# A minibinder against arsenate reductase

The surface covered by this binder centred on two helical stretches of arsenate reductase from Pseudomonadota. They offered small and hydrophobic side chains, bordered by acidic residues and by loops bearing arginine and lysine. The 90-residue binder met this surface with its third and fourth helices. Nothing was tested at the bench, so all structures and effects on binding described here are computed predictions.

Target sequence: MVAKTDDPATATIRGNHPGHNDGEGQAMTVTIYHNPGCGTSRAVLALIEEAGHKPVIIEYMKTPLTRPKLSGLLHRMNGSAQDLLRRKGPAYEQSGLDRPNLSEEEILTAILAEPALLNRPIVDTPLGVKLCRPAETVLAILPPAPVAENTN

Starting binder: QLEDLLEEFFRNAERWTDRDLERFLRKFDSLREFSRFMELVEDRMEEYGYYSPEFRRIFDRALEYYLEYLRRYGREYLRELRRRRRRRRQ

Predicted complex (target, then binder):
Amino acid sequence: MVAKTDDPATATIRGNHPGHNDGEGQAMTVTIYHNPGCGTSRAVLALIEEAGHKPVIIEYMKTPLTRPKLSGLLHRMNGSAQDLLRRKGPAYEQSGLDRPNLSEEEILTAILAEPALLNRPIVDTPLGVKLCRPAETVLAILPPAPVAENTN
Amino acid sequence: QLEDLLEEFFRNAERWTDRDLERFLRKFDSLREFSRFMELVEDRMEEYGYYSPEFRRIFDRALEYYLEYLRRYGREYLRELRRRRRRRRQ
């Protein structure tokens, strides 16, 4: 009889932080990567607020995304890096990126170096990540509001 | 004719009153058309780079109407979701 061998992967618990959580309702967090100078971005924010959310607002022109964050958004969008590249305006015209067959690495590197190249707004919720152009696109990924909306 | 609406806006908006703008905006048949229009106007404004204060005032006013329309649309969407959630719990 062949002996059965189990190699249980005991997950290491935690060790670097207190058991104290931040306490946010992370399952319901709505984040918008926002440009206040963009009408579509403002429209999407208005819809998120009308839905009863208090979104986390990241003004990516002032607080640029890191590469891990940008890559994570792209992965969760199930999209092409080509969609992340804003192909309009002075930053794009001066970028030298008017070429077919740009690689993902080229696009992400360019956006990280020049935030104005990021298409917007991007919205991240528990239901998905979308580039919300046109603005009503966001409605498909808004979870139930975190406030007790059921009372009324 | 979205292109015709864009031409009319850029040709005339600087001289419009709020009433003129309201009459113009009634020409849109759908949210999709209105959204596309607002996107294209903003794209052309960014490309051209300069517009008078009078033109900017009318654009900002059009954006306010667009946001109001979107808020109503969003409220109807939420009401429909609540109605569906109540039916499922019954």

Each mutant was made from the best design so far and compared with it. Swaps always refer to the binder, and were carried forward only where stated.

## Helix 3 and the target's Cys38 loop

E42A ranked worse than the starting design. Binder Glu42, on helix 3, had rested against target Cys38 and hydrogen-bonded to the backbone of Gly39, at the start of a target helix, where exposed amides typically welcome a carboxylate. Alanine kept neither contact and the binder shifted. A new salt bridge from binder Glu46 to target Arg120 apparently did not compensate.

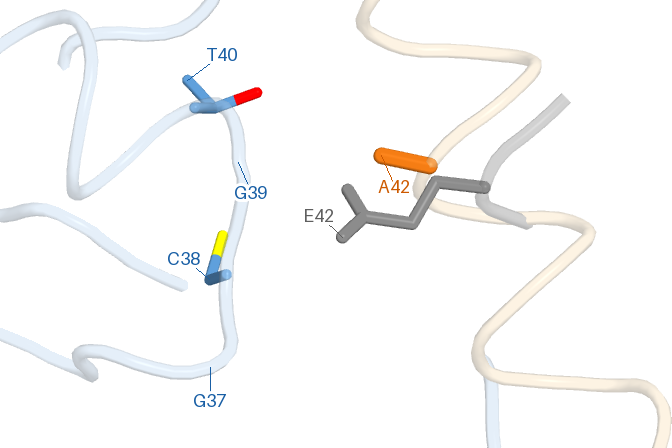
E42A beside target Cys38 and Gly39, with the old side chain gray, the new one orange and target residues blue. These views use one predicted model apiece and draw its polar contacts as dashes; the text counts only contacts that most of the models share.

## Helix 4 around the target's Leu139

G74A was predicted to be beneficial and became the best design so far. Glycine, on helix 4, had only grazed target Leu47 and Leu139, whereas alanine settled against Leu139. The methyl group probably filled a small hydrophobic gap, and alanine also favors a helix more than glycine does.

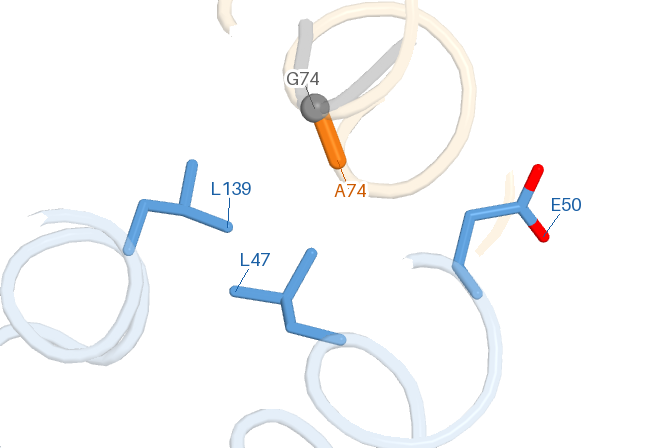
G74A with target Leu47, Glu50 and Leu139, the old binder laid onto the new pose.

Y73A + Y77T ranked far worse. Both binder tyrosines had leaned on target Leu139, and Tyr73 also on Glu136. Neither small replacement held a steady contact, and the binder moved. Uncovering the leucine was a likely cost, though the loss could not be divided between the swaps.

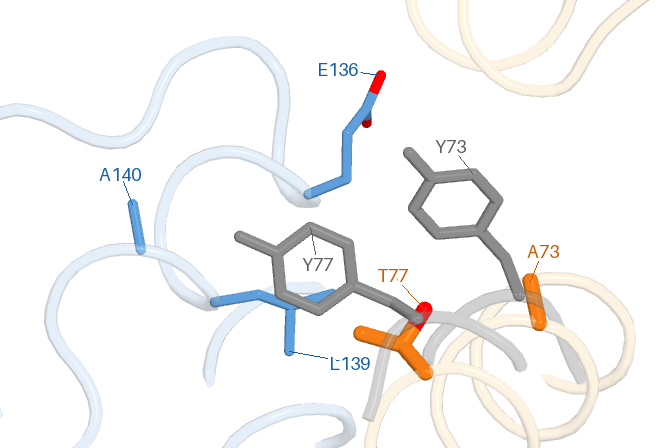
Y73A + Y77T near target Glu136, Leu139 and Ala140.

On its own, Y73I was predicted to be strongly deleterious. Isoleucine lost the tyrosine's contacts with target Glu136 and Leu139, and in the altered pose binder Tyr69 met target Met1. Hydrophobicity alone seemed insufficient here, perhaps because a short, branched side chain lacks the reach and flat face of the ring.

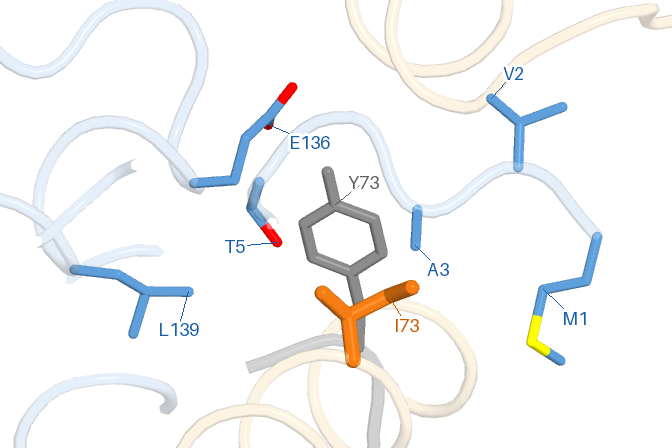
Y73I with target Glu136, Leu139 and N-terminal residues including Met1.

L78F was predicted to be neutral and was not kept. Further along helix 4, leucine had touched target Ala51, and phenylalanine retained that contact while also reaching Leu139 and Leu142. The wider contact brought no evident gain, suggesting that leucine was already enough.

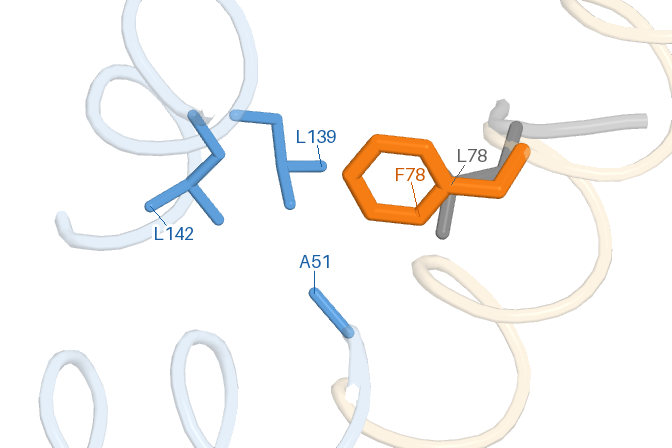
L78F among target Ala51, Leu139 and Leu142.

## Helix 4 over the target's Ala43, and the binder's tail

Y66W + R85G ranked better, and both swaps were carried forward. Binder Tyr66 had merely brushed target Ala43, Ala135 and Glu136. With the binder repositioned, tryptophan lay against Gly39, Ala43 and Ala135, residues small enough to leave room for a broad ring. Position 85, in the arginine-rich tail of helix 4, had no stable target contact before or after.

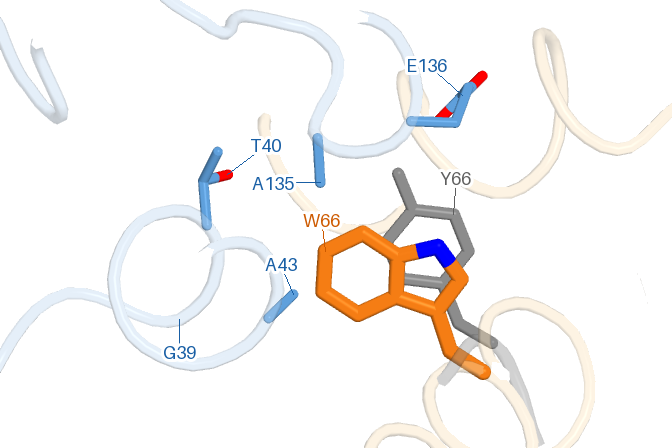
Y66W with target Gly39, Thr40, Ala43, Ala135 and Glu136.

The reversal W66Y was predicted to be harmful. Tyrosine returned to its glancing contacts and the pose changed, with binder Glu46 pairing with target Arg120. Because Gly85 stayed in place, this mutant isolated the value of the tryptophan, whose larger ring presumably covered the shallow patch more fully.

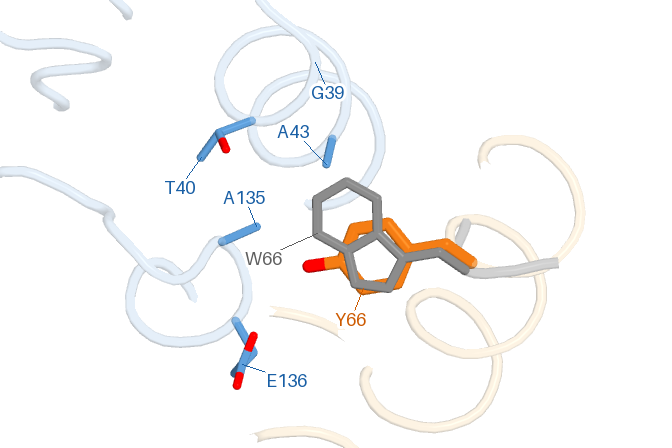
W66Y against target Gly39, Thr40, Ala43, Ala135 and Glu136.

R88G was predicted to be harmless but offered no gain. The tail arginine had only skimmed target Asp6, and glycine made no lasting contact. The binder shifted, bringing its Glu47 near the like-charged target Glu93, with no evident penalty.

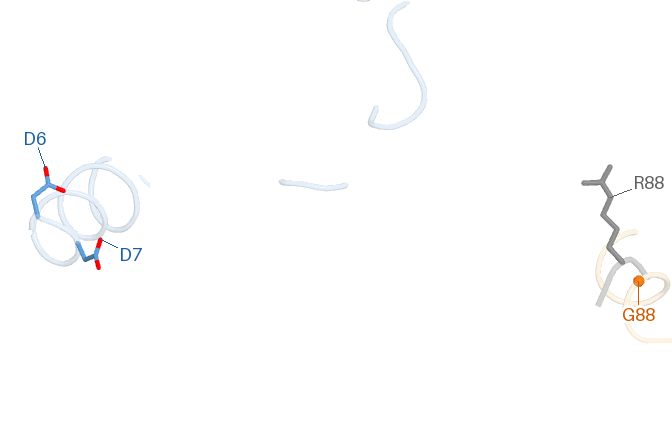
R88G near target Asp6 and Asp7.

## The middle of the interface

E39L + L67N ranked much worse. On helix 3, leucine sat against target Thr40, Arg133 and Pro134, which binder Glu39 had touched only lightly. On helix 4, asparagine barely reached target Ala43, where Leu67 had packed. The binder moved, gaining salt bridges to target Arg120 and Arg133, but its Glu42 lost its packing on target Cys38 and its Arg71 that on target Glu50. Removing an acid beside an arginine and putting a polar amide over an alanine were both plausible costs, and neither was tested alone.

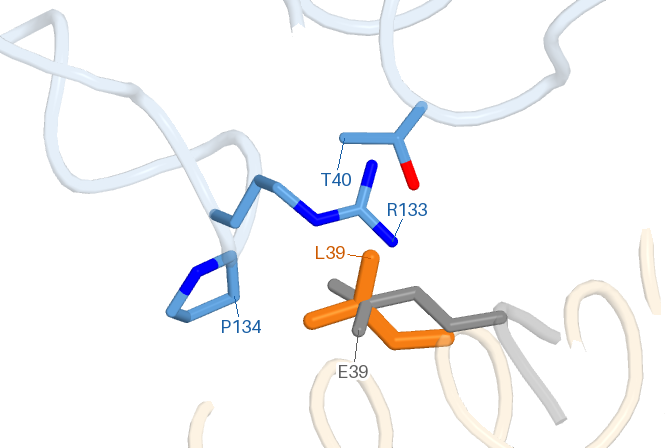
E39L with target Thr40, Arg133 and Pro134.

L70R was predicted to be severely harmful. Binder Leu70 had rested on target Leu47, and with arginine there the complex could not be placed reliably, so no new contacts could be read. A long, charged side chain was probably incompatible with this hydrophobic spot.

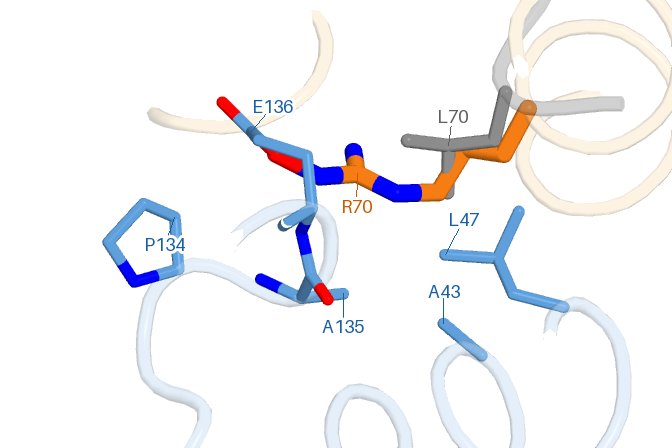
L70R with target Ala43, Leu47, Pro134, Ala135 and Glu136.

## The target's Glu136 and Glu50

Y73W + R84F ranked worse. Tryptophan kept the tyrosine's contacts with target Glu136 and Leu139, while tail position 84 stayed clear of the target. The binder shifted, however: helix 4 gained contacts with target Arg42, Ala46 and Glu49, while binder Leu31 and Ser35 left target Glu136, and binder Asp43 lost a salt bridge to target Arg86. The bulkier ring may have levered helix 3 away, although R84F could have contributed.

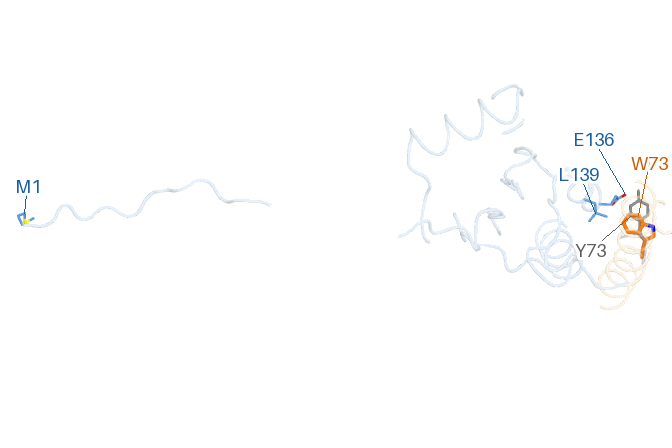
Y73W with target Met1, Glu136 and Leu139.

The pair R75A + R88P was predicted to be deleterious. Binder Arg75 had lain against target Glu50 and formed a salt bridge with it; alanine did neither, and the pose changed. Since glycine had been tolerated at position 88, the lost bridge was the likelier cause, though proline might have disturbed the tail in its own way.

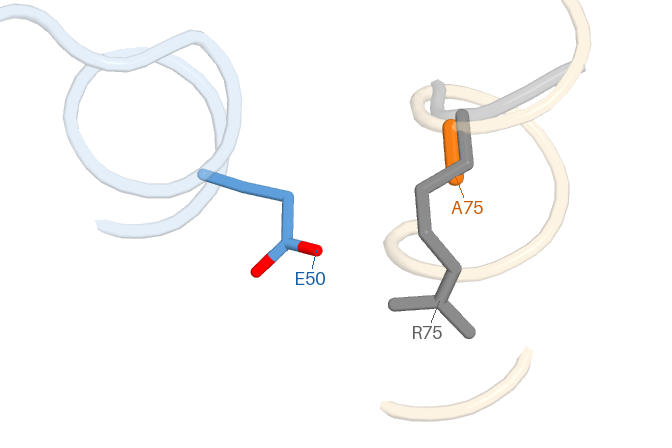
R75A opposite target Glu50.

L31H ranked worse than the best design so far. On helix 3, histidine preserved the leucine's packing against target Glu136 and added a hydrogen bond to it. Yet the binder moved, and its Leu70 came off target Leu47. The polar bond apparently did not repay the hydrophobic contact lost elsewhere.

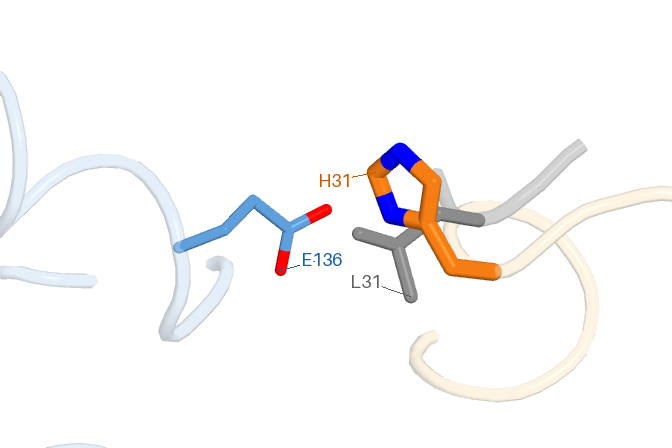
L31H beside target Glu136.

L31F + R89M was predicted to be highly deleterious. Phenylalanine made no steady contact with target Glu136, and binder Ser35 lost its hydrogen bond to that residue as the pose shifted, though binder Glu42 gained one to the backbone of target Thr40. Position 89 was off the interface with either side chain. Together with the histidine result, this suggested that rings fitted position 31 poorly, although R89M was not separated out.

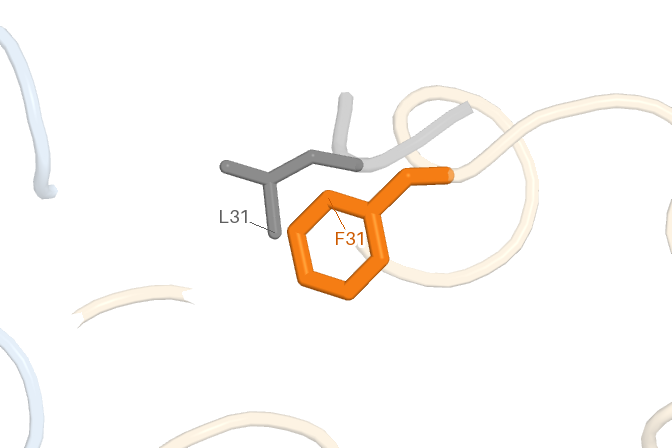
L31F, with the old binder laid onto the new pose and no target residue close enough to be drawn.

F10L + R32P was predicted to be harmful. Position 10, on helix 1, had no steady target contact in either form. Binder Arg32 had just grazed target Pro134 and Glu136, and proline grazed only Glu136. These small changes did not explain the result. Proline may have strained helix 3, or the smaller leucine may have loosened the binder's own fold.

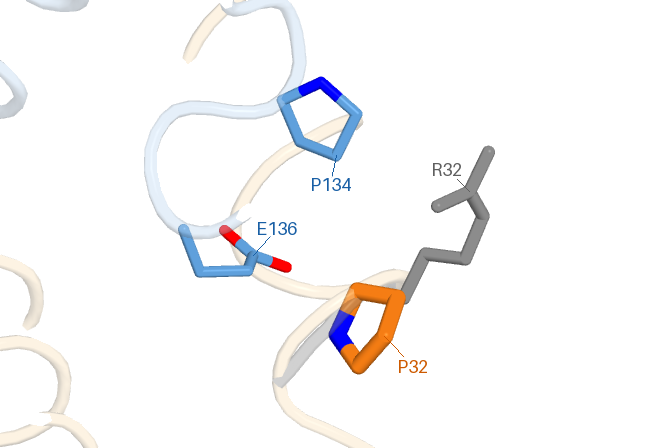
R32P near target Pro134 and Glu136.

## The edges of the interface

L63R + R82H was predicted to be neutral and was left behind. Binder Leu63, on helix 4, had hardly touched target Arg42, and arginine brought a like charge close to it. Position 82 had no steady contact in either model. Binder Leu70 gained packing on target Glu136 while binder Glu42 lost its packing on target Cys38, so gains and losses may have cancelled.

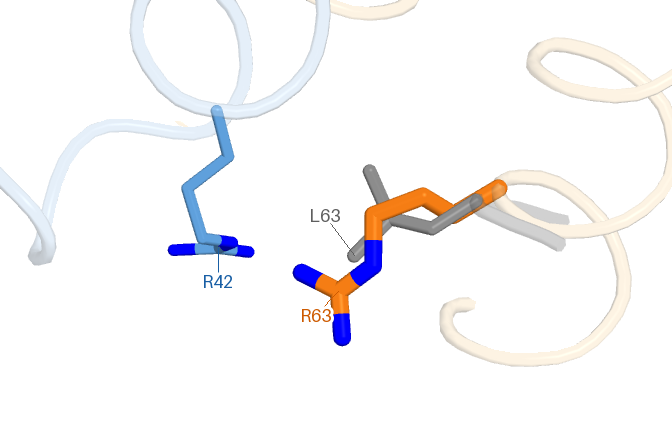
L63R next to target Arg42.

R88Y + R89K ranked about the same as the best design so far. The faint contact from binder Arg88 to target Asp6 disappeared, and neither new side chain engaged the target. Although the pose shifted, the tip of the tail again seemed to matter little.

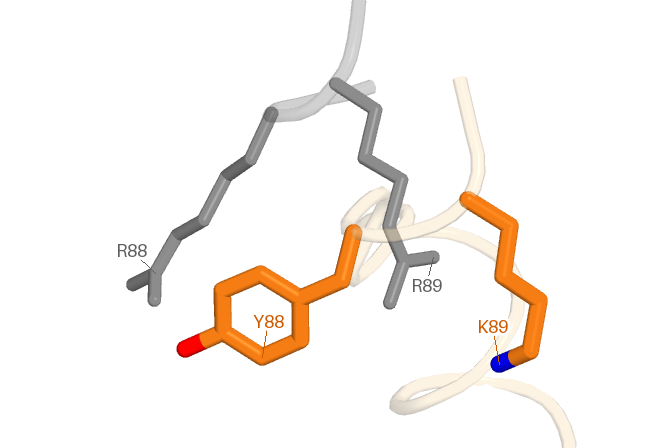
R88Y + R89K, with the old binder laid onto the new pose and no target residue close enough to be drawn.

R32L + L67I was predicted to be helpful, and both swaps were kept. Leucine at 32 only brushed target Pro134 and Glu136, as arginine had, and isoleucine at 67 retained the contact with target Ala43. The gains appeared elsewhere, with binder Leu63 meeting target Gly39 and binder Leu70 meeting target Glu136. Helix 4 may have seated more snugly, but neither swap could be credited alone.

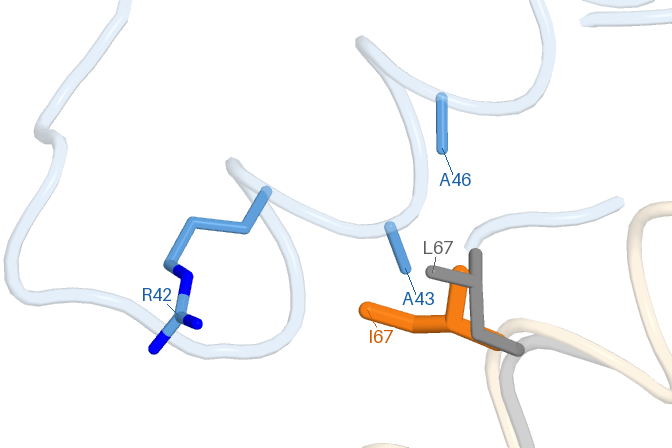
L67I with target Arg42, Ala43 and Ala46.

## What the target favors

The best design overall carried R32L + Y66W + L67I + G74A + R85G. It ranked far better than the start, and its interface was predicted with confidence.

Final binder: QLEDLLEEFFRNAERWTDRDLERFLRKFDSLLEFSRFMELVEDRMEEYGYYSPEFRRIFDRALEYWIEYLRRYAREYLRELRRRGRRRRQ

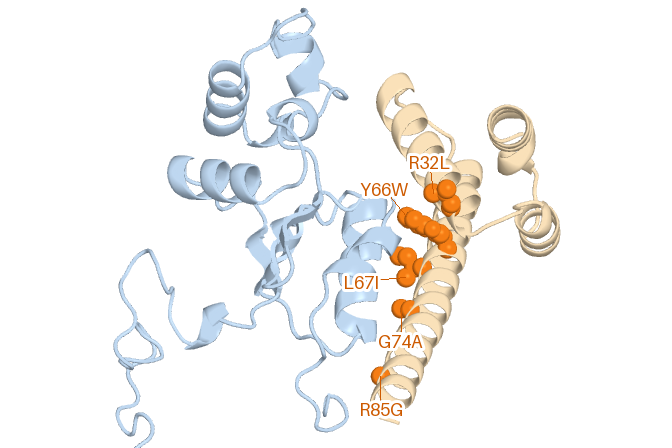
The final complex, with the target pale blue, the binder pale orange and the side chains that differ from the start as orange spheres.

The predictions favored a close-fitting, largely hydrophobic face on binder helix 4. That meant tryptophan at 66 over the target's small residues around Ala43 and Ala135, leucine at 70 on target Leu47, and tyrosine at 73 and alanine at 74 on target Leu139. With less direct evidence, they also favored an aliphatic side chain at 67 and Tyr77 beside target Leu139. Position 78 accepted leucine or phenylalanine.

Around that face, the preferred designs kept binder Glu42 bonded to the backbone of target Gly39, and binder Leu31 and Ser35 against target Glu136. The final model also paired opposite charges: binder Arg71 and Arg75 with target Glu50, binder Glu39 with target Arg133, binder Glu46 with target Arg86, and binder Arg82 with target Glu149. None of these bridges was tested by a single swap.

The predictions argued against arginine at 70, isoleucine at 73, alanine at 42 and histidine at 31. Paired swaps also cast doubt on phenylalanine at 31, proline at 32, asparagine at 67, alanine or tryptophan at 73, and removal of the charge at 39 or 75. The tip of the tail appeared to contribute little, and a new contact was no guarantee of a predicted gain, especially when the binder slid off its existing ones.